# Designing a minibinder for an Immunity protein 35 domain

The target is an Immunity protein 35 domain-containing protein from Streptosporangiaceae.

Target sequence: MNSLMEAAVALQRHQREQRDILALTRLHAALLARGLRAEWRDNNSALLVRGPNPGLPVLVTISYGGSHYCWHDDDHRHPTGDPEGAVRALADFLGR

Starting binder sequence: DKEEKKKKKKYRELIKKAYKETRKKLKKLIDEAKKKKKKGDKEAEEFIELYKELLEEAEELFKAMLGVDDLEALEIISKSLLPEATVLKAINN

Predicted starting complex, target first:
């Protein structure tokens, strides 16, 4: 087994996980600033988001190689470079 | 307040330590790949380039982490870095 290959794979995975966590911390801060409730789930790999109205919360994860916040079985997605836009989309989704 | 600032400083120091350890291991991997290249390993050059890219990515990532001002976010980030030794140990196998 190629030790250089094993090291590259492990490090790429670790850095991906770290980048996903950073993206979720940005979304978490933006959600709180807009008055939405968010709880960390799945060993800090997801956010459980609740709207102001009664209803089921949504679980937000990172998908597509780190490029998108995703919720509702990946039917909804938003670029991780725009956490404020993701909050607006989540607020609209949860307001229904 | 004063207690919150102390906790933020502590978490930022842990993040800096994790970066230094990551940088050290990546430079070691680059050196190991360079040695294999000298011995005729045709694939080693691709790994040298890959590790250099990962080193650049690590610098950007840790700089962004250190820019975080929220205490809860810093705590979550720093706790995610504490198993760094486990990941780096797997790399050395």

Every structure and binding outcome here comes from prediction, and none has been measured.

## Along the target's first helix

The first step makes the binder edits L26E, L50R and A58M, and the result ranks lower than the start, which stays the working design. Glu26 still lies against target Leu11, putting a charge beside a greasy side chain. Arg50 only grazes target Ala8, where leucine had packed. Met58 gains a hold on target Gln15, but binder Tyr51 loses target Leu4, so weaker hydrophobic packing is a plausible cost.

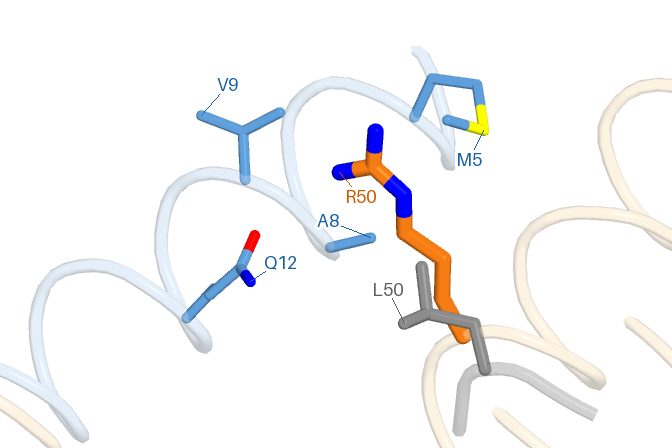
L50R near target Met5, Ala8, Val9 and Gln12, with the old side chain gray, the new one orange and target residues blue. Dashes in these pictures mark polar contacts in a single prediction; the text counts only contacts that most of the models share.

With F47I, A58S and L61F, predicted affinity decreases. Binder Phe47 spans target Leu4, Met5 and Ala8, whereas the smaller isoleucine misses Ala8. Phe61 trades target Gln18 for Gln15, and Ser58 remains peripheral. The salt bridge from binder Glu57 to target Arg19 also breaks, leaving several possible causes.

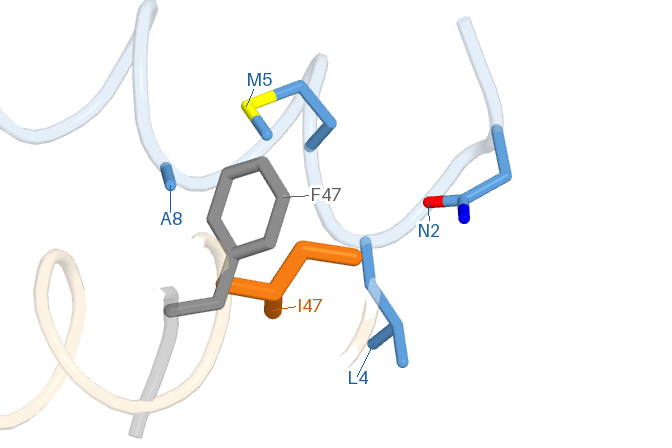
F47I beside target Asn2, Leu4, Met5 and Ala8.

## Around target Thr25 and Trp40

L29M, E72I and A73L together are predicted to diminish binding sharply. Met29 hardly reaches target Ala7, which leucine had covered, and Ile72 loses glutamate's faint contact with target His28 and Trp40. Leu73 keeps target Thr25 and adds Ala29, but binder Ile77 comes off Thr25. A bulky residue at 73 may hold the helices apart where alanine lets them sit close.

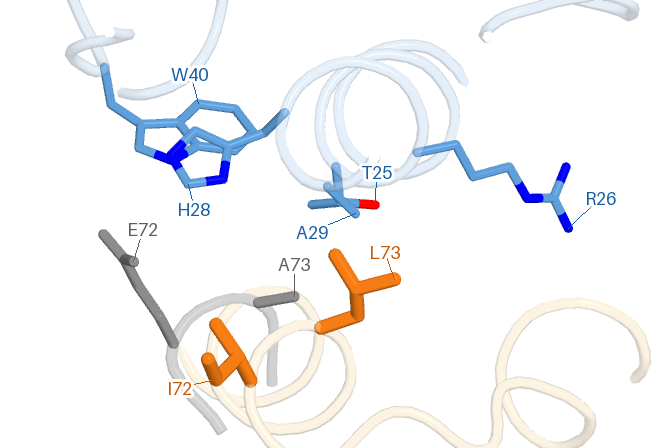
A73L and E72I with target Thr25, Arg26, His28, Ala29 and Trp40.

After E43Q, V68T and E72Q, the design ranks about level, and the edits are not kept. All three positions are marginal here. Gln43 loses a glancing contact with target Asn2, Thr68 brushes target Leu22 as valine did, and Gln72 still skims target His28 and Trp40. These two glutamate charges seem to contribute little.

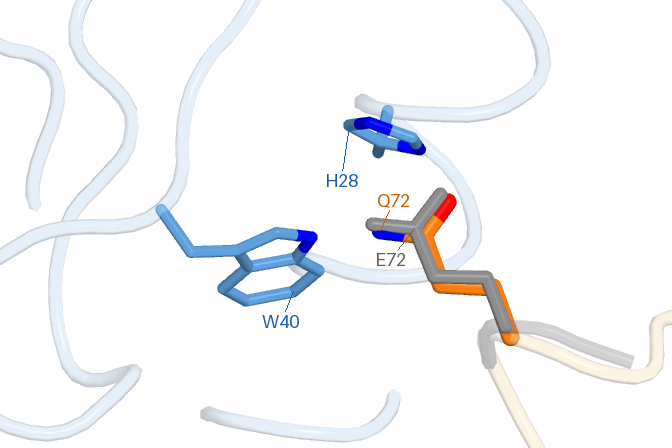
E72Q next to target His28 and Trp40.

The predicted effect of L61I, M65I and S80A is negative. Ile61 adds target Gln15 to leucine's contacts, but Ile65 moves from target Gln18 to Leu22, and Ala80 gives up serine's light touch on Gln18. Binder Glu84 also loses its hydrogen bond to target His14. The middle of the interface may be loosening.

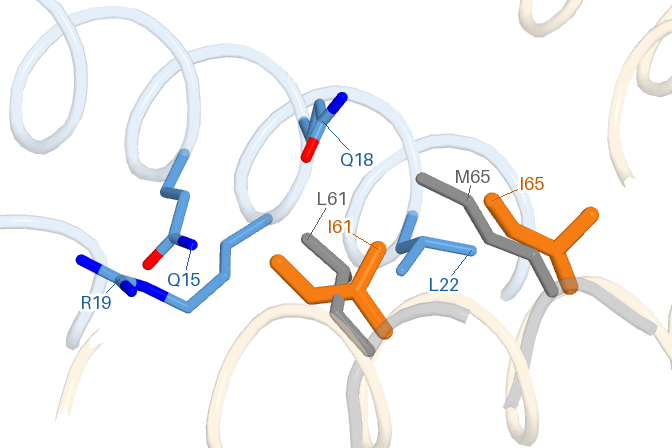
L61I and M65I facing target Gln15, Gln18, Arg19 and Leu22.

I76V and V87I leave predicted affinity essentially unchanged, so the working design stands. Valine is a carbon shorter than isoleucine, yet at 76 it still rests on target Trp40 and Asn44. Position 87 goes from barely meeting target Ala10 to having no stable contact, which suggests there was little to lose.

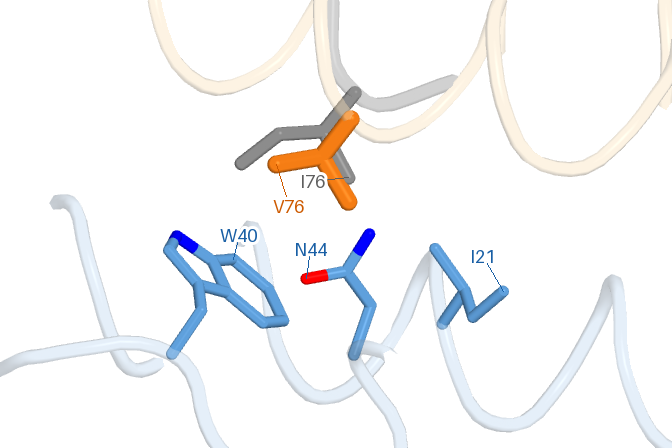
I76V against target Ile21, Trp40 and Asn44.

## From target Ala7 to Arg19

The pair L29D and E57K is predicted to bind far more weakly. No reliable bound arrangement emerges, so only the old contacts offer clues. Aspartate puts a charge where leucine covered target Ala7, and lysine puts a positive charge where glutamate paired with target Arg19. Either could be damaging.

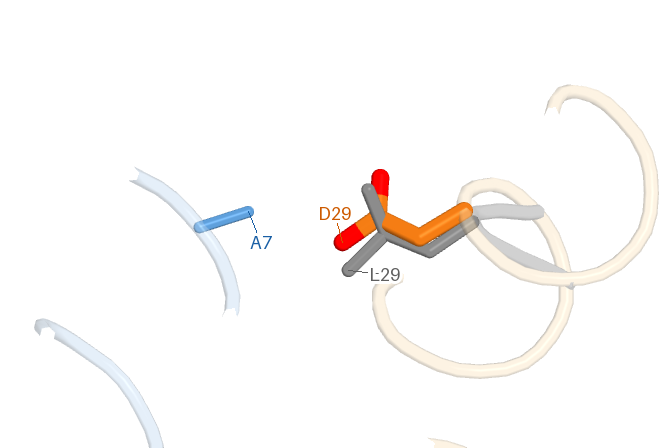
L29D near target Ala7, with the variant laid onto the earlier design's pose.

Next come L26M, L54Y and A58V, and the design ranks lower. Met26 keeps target Leu11, Val58 settles on target Gln15, and Tyr54 extends leucine's packing on target Leu11 and Gln12 to Ala8 and Gln15. However, binder Glu57 loses its salt bridge to target Arg19. The extra bulk may disturb that pairing.

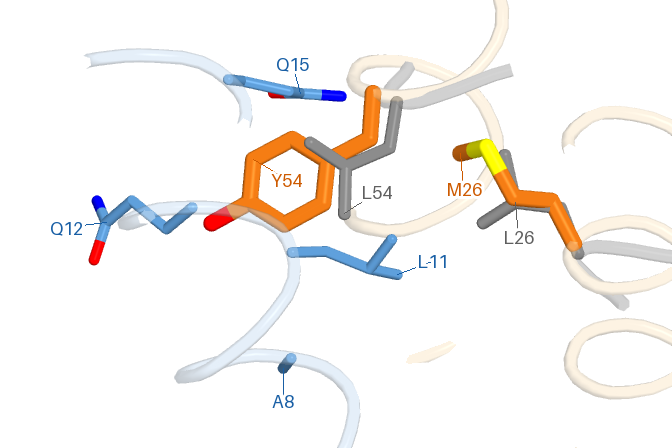
L54Y and L26M with target Ala8, Leu11, Gln12 and Gln15.

Y51F with P83S is predicted to boost binding, and this becomes the working design. Removing tyrosine's hydroxyl sacrifices a hydrogen bond to the backbone of target Leu4, but the ring still packs on target Leu4 and Ala8, a nonpolar patch that should suit phenylalanine. Ser83 just reaches target His14, and replacing proline may relax the binder's third helix. Binder Glu57 gains a hydrogen bond to target Gln15, while Glu84 loses its bond to target His14. Neither edit can be credited alone.

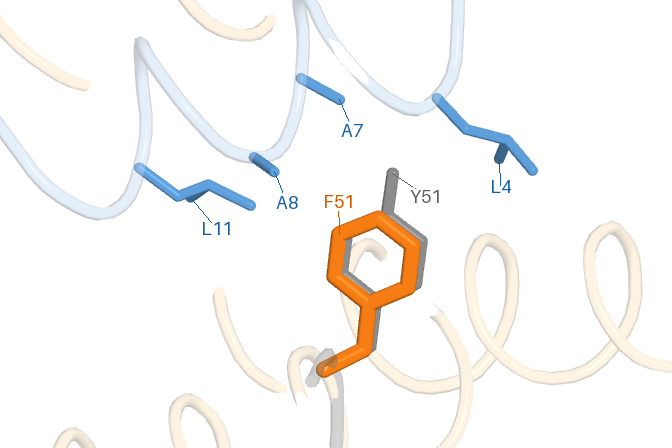
Y51F among target Leu4, Ala7, Ala8 and Leu11.

Against that new working design, L54Y, L61V and L81H lower predicted affinity. Tyr54 again spreads widely, even hydrogen bonding to the backbone of target Ala8. But the shorter Val61 lets go of target Gln15 and Gln18, keeping only Arg19, and His81 scarcely meets target Gln18, where leucine packed. Hydrogen bonds from binder Glu57 to target Gln15 and binder Glu84 to target Gln18 vanish too, and these losses probably outweigh the gain.

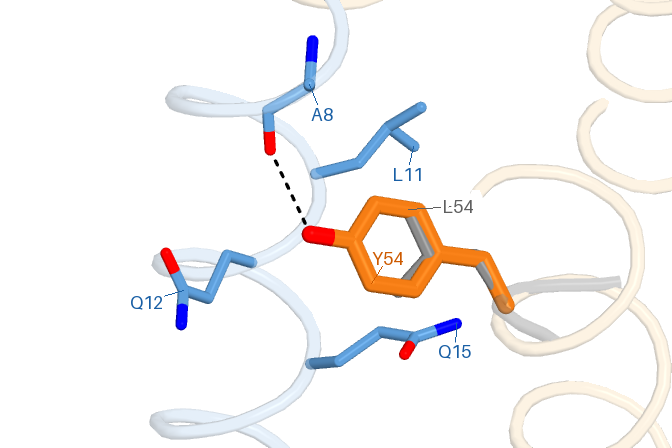
L54Y alongside target Ala8, Leu11, Gln12 and Gln15.

## The face around target His14 and Gln18

The combination S80A, E84T and V87F ranks higher and is carried forward. Glu84 had hydrogen bonded to target Gln18, and the compact Thr84 bonds to both Gln18 and His14, a good match for a hydroxyl that can donate and accept. Position 87 moves from target His14 to Ala10, whose small side chain leaves room for a ring. Ala80 touches the target as lightly as serine did. Positions 84 and 87 look the likelier contributors, though the edits arrive together.

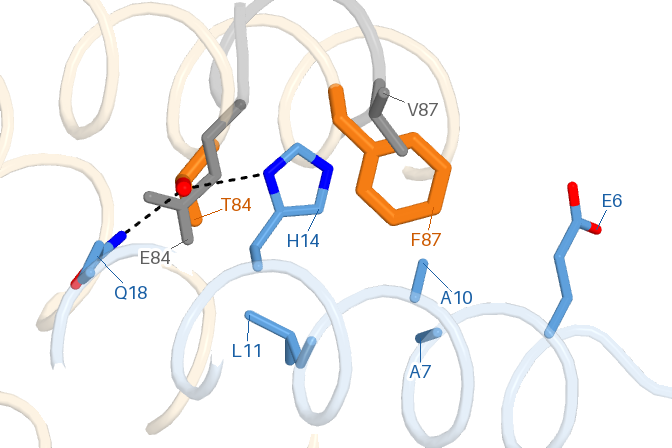
E84T and V87F with target Glu6, Ala7, Ala10, Leu11, His14 and Gln18.

Predicted affinity falls steeply with L61Q and A73I. Gln61 abandons leucine's packing on target Arg19, instead hydrogen bonding to target Gln18 and the backbone of Gln15. Ile73 adds target His28 to its contact with Thr25. Meanwhile, binder Glu57 loses both its bond to target Gln15 and its salt bridge to Arg19, so the new bonds seem a poor exchange.

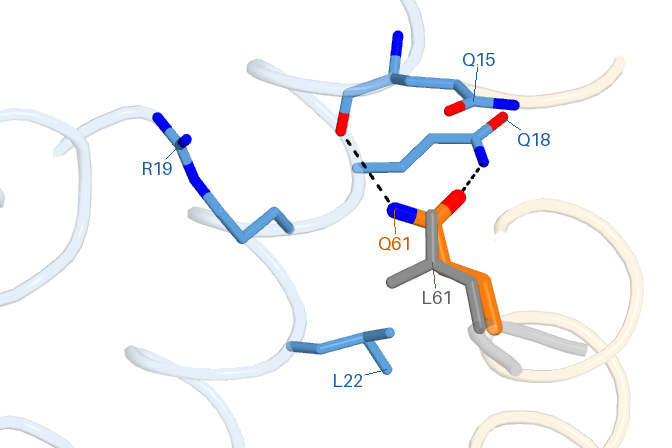
L61Q near target Gln15, Gln18, Arg19 and Leu22.

## The target's N-terminal end

K36M, F47Y and L54A give a design that ranks much lower. Met36 keeps target Leu4 and adds Met1, but Tyr47 slips off Leu4. Ala54 loses leucine's packing on target Gln12 and the backbone hydrogen bond to target Gln15. The whole binder shifts, perhaps because a polar hydroxyl at 47 and a truncated side chain at 54 unsettle its hydrophobic face.

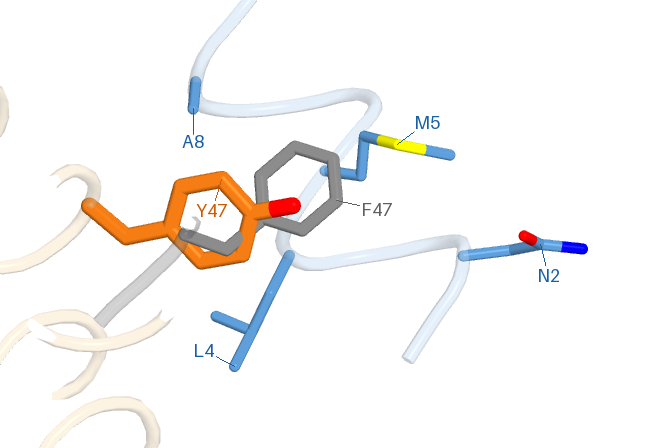
F47Y by target Asn2, Leu4, Met5 and Ala8.

## Across from target Gln15 and Arg19

The predicted effect of E53Q, L61Q and I76V is strongly negative. Position 53 has no lasting target contact either way, and Val76 drops target Ile21. Gln61 again leaves target Arg19 and bonds to the backbone of Gln15, while binder Glu57 loses its own bond to Gln15. Since I76V was tolerated in an earlier design, suspicion falls on Gln61.

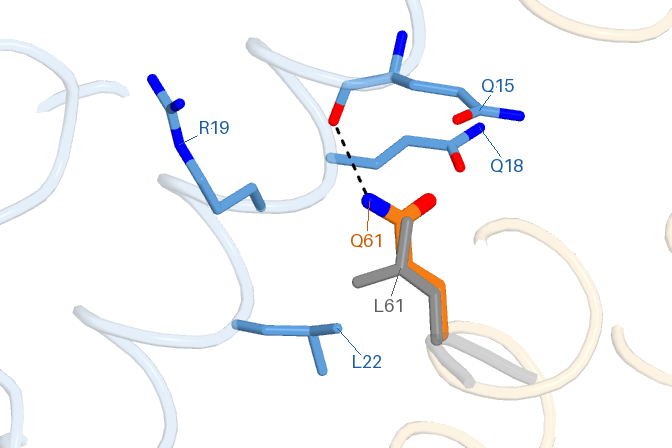
L61Q with target Gln15, Gln18, Arg19 and Leu22.

Combining E46L with L61Q and I76V is also predicted to bind much more weakly. Position 46 stays out of the interface, and Val76 again misses target Ile21. Gln61 turns from target Arg19 to Gln15, and binder Leu26 and Leu54 both lose target Leu11, hinting that the disturbance travels along the helix.

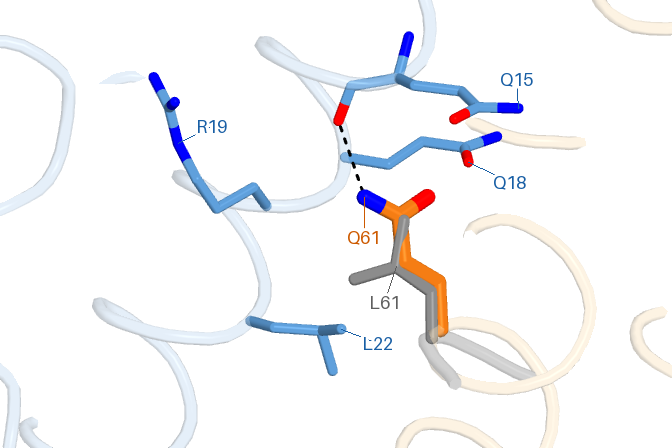
L61Q opposite target Gln15, Gln18, Arg19 and Leu22.

L61Q, A73I and N92A rank far below the working design. Position 92 makes no steady contact before or after, and Ile73 reaches target Trp40 as well as Thr25. Gln61 bonds to the backbone of target Gln15, and binder Glu57 loses its hydrogen bond and salt bridge. Every Gln61 variant breaks the Glu57 bond to target Gln15, whatever its companion edits. Leucine's shape and nonpolar surface may be what keeps this region in place.

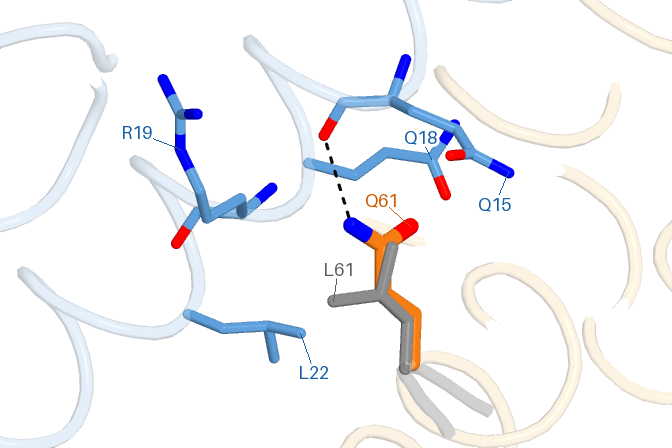
L61Q shown against target Gln15, Gln18, Arg19 and Leu22.

L26V, E57A and A58E are predicted to diminish binding. The shorter Val26 barely reaches target Leu11, and Ala57 forfeits glutamate's links to target Gln15 and Arg19. Glu58 forms new hydrogen bonds to target His14 and Gln15, but binder Leu81 and Thr84 lose their hold on target Gln18. An acid one position along apparently cannot replace the pairing with Arg19.

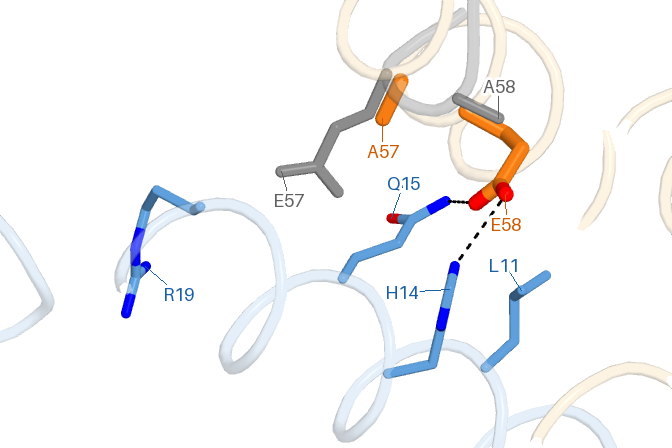
E57A and A58E with target Leu11, His14, Gln15 and Arg19.

With E57T, T84D and I91L, the design ranks lower. Thr57 packs on target Gln15 but lacks the length and charge to pair with Arg19. Asp84 keeps threonine's hydrogen bonds to target His14 and Gln18, yet brings a negative charge close to target Glu17. Leu91 covers target Ala7 as isoleucine did, so electrostatics is the likelier explanation.

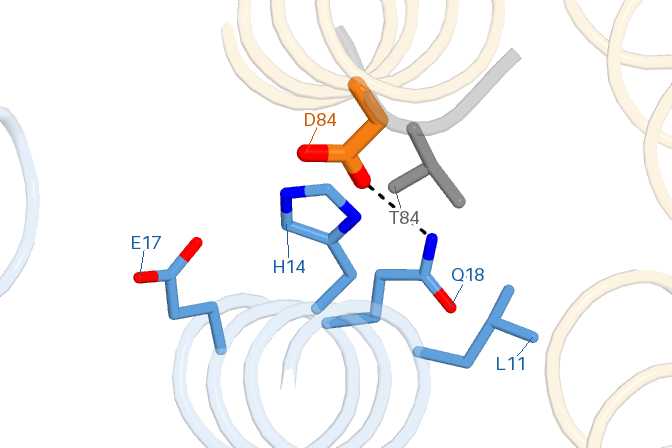
T84D among target Leu11, His14, Glu17 and Gln18.

## The whole interface

The best design carries Y51F, S80A, P83S, E84T and V87F. It ranks far higher than the start, and its interface is predicted with confidence.

Final binder sequence: DKEEKKKKKKYRELIKKAYKETRKKLKKLIDEAKKKKKKGDKEAEEFIELFKELLEEAEELFKAMLGVDDLEALEIISKALLSTATFLKAINN

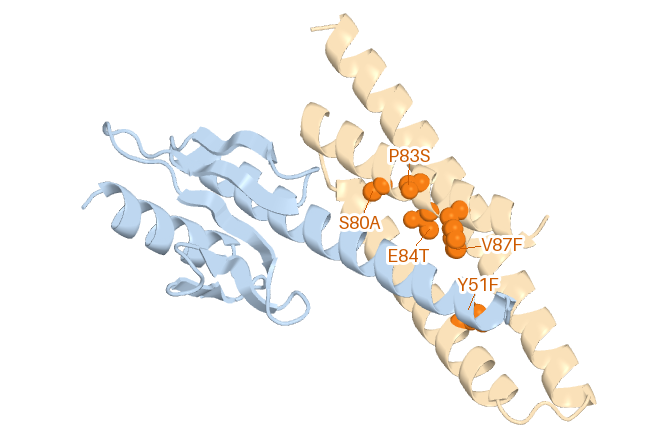
The final complex, with the target pale blue, the binder pale orange and side chains that differ from the start as orange spheres.

Because the edits come in groups, each position's preference is an inference. The predictions favor hydrophobic cover over the target's first helix: binder Phe47 and Phe51 on target Leu4 and Ala8, binder Leu29 and Ile91 on target Ala7, binder Leu26 and Leu54 on target Leu11, and binder Phe87 on target Ala10.

Farther along, they favor well-placed polar partners. Binder Glu57 pairs with target Arg19 and Gln15, with Leu61 packed beside it. A small neutral hydroxyl at binder position 84 serves target His14 and Gln18, supported by binder Leu81. At the far end, a small residue at 73 suits target Thr25, and a branched hydrophobic one at 76 suits target Trp40.

The predictions disfavor charges at binder positions 26, 29 and 50, losing the acid at 57, glutamine at 61, bulk at 73 and aspartate at 84 near target Glu17. Added contacts, such as those of Tyr54 and Gln61, bring no predicted benefit in designs that lose Glu57's links to the target.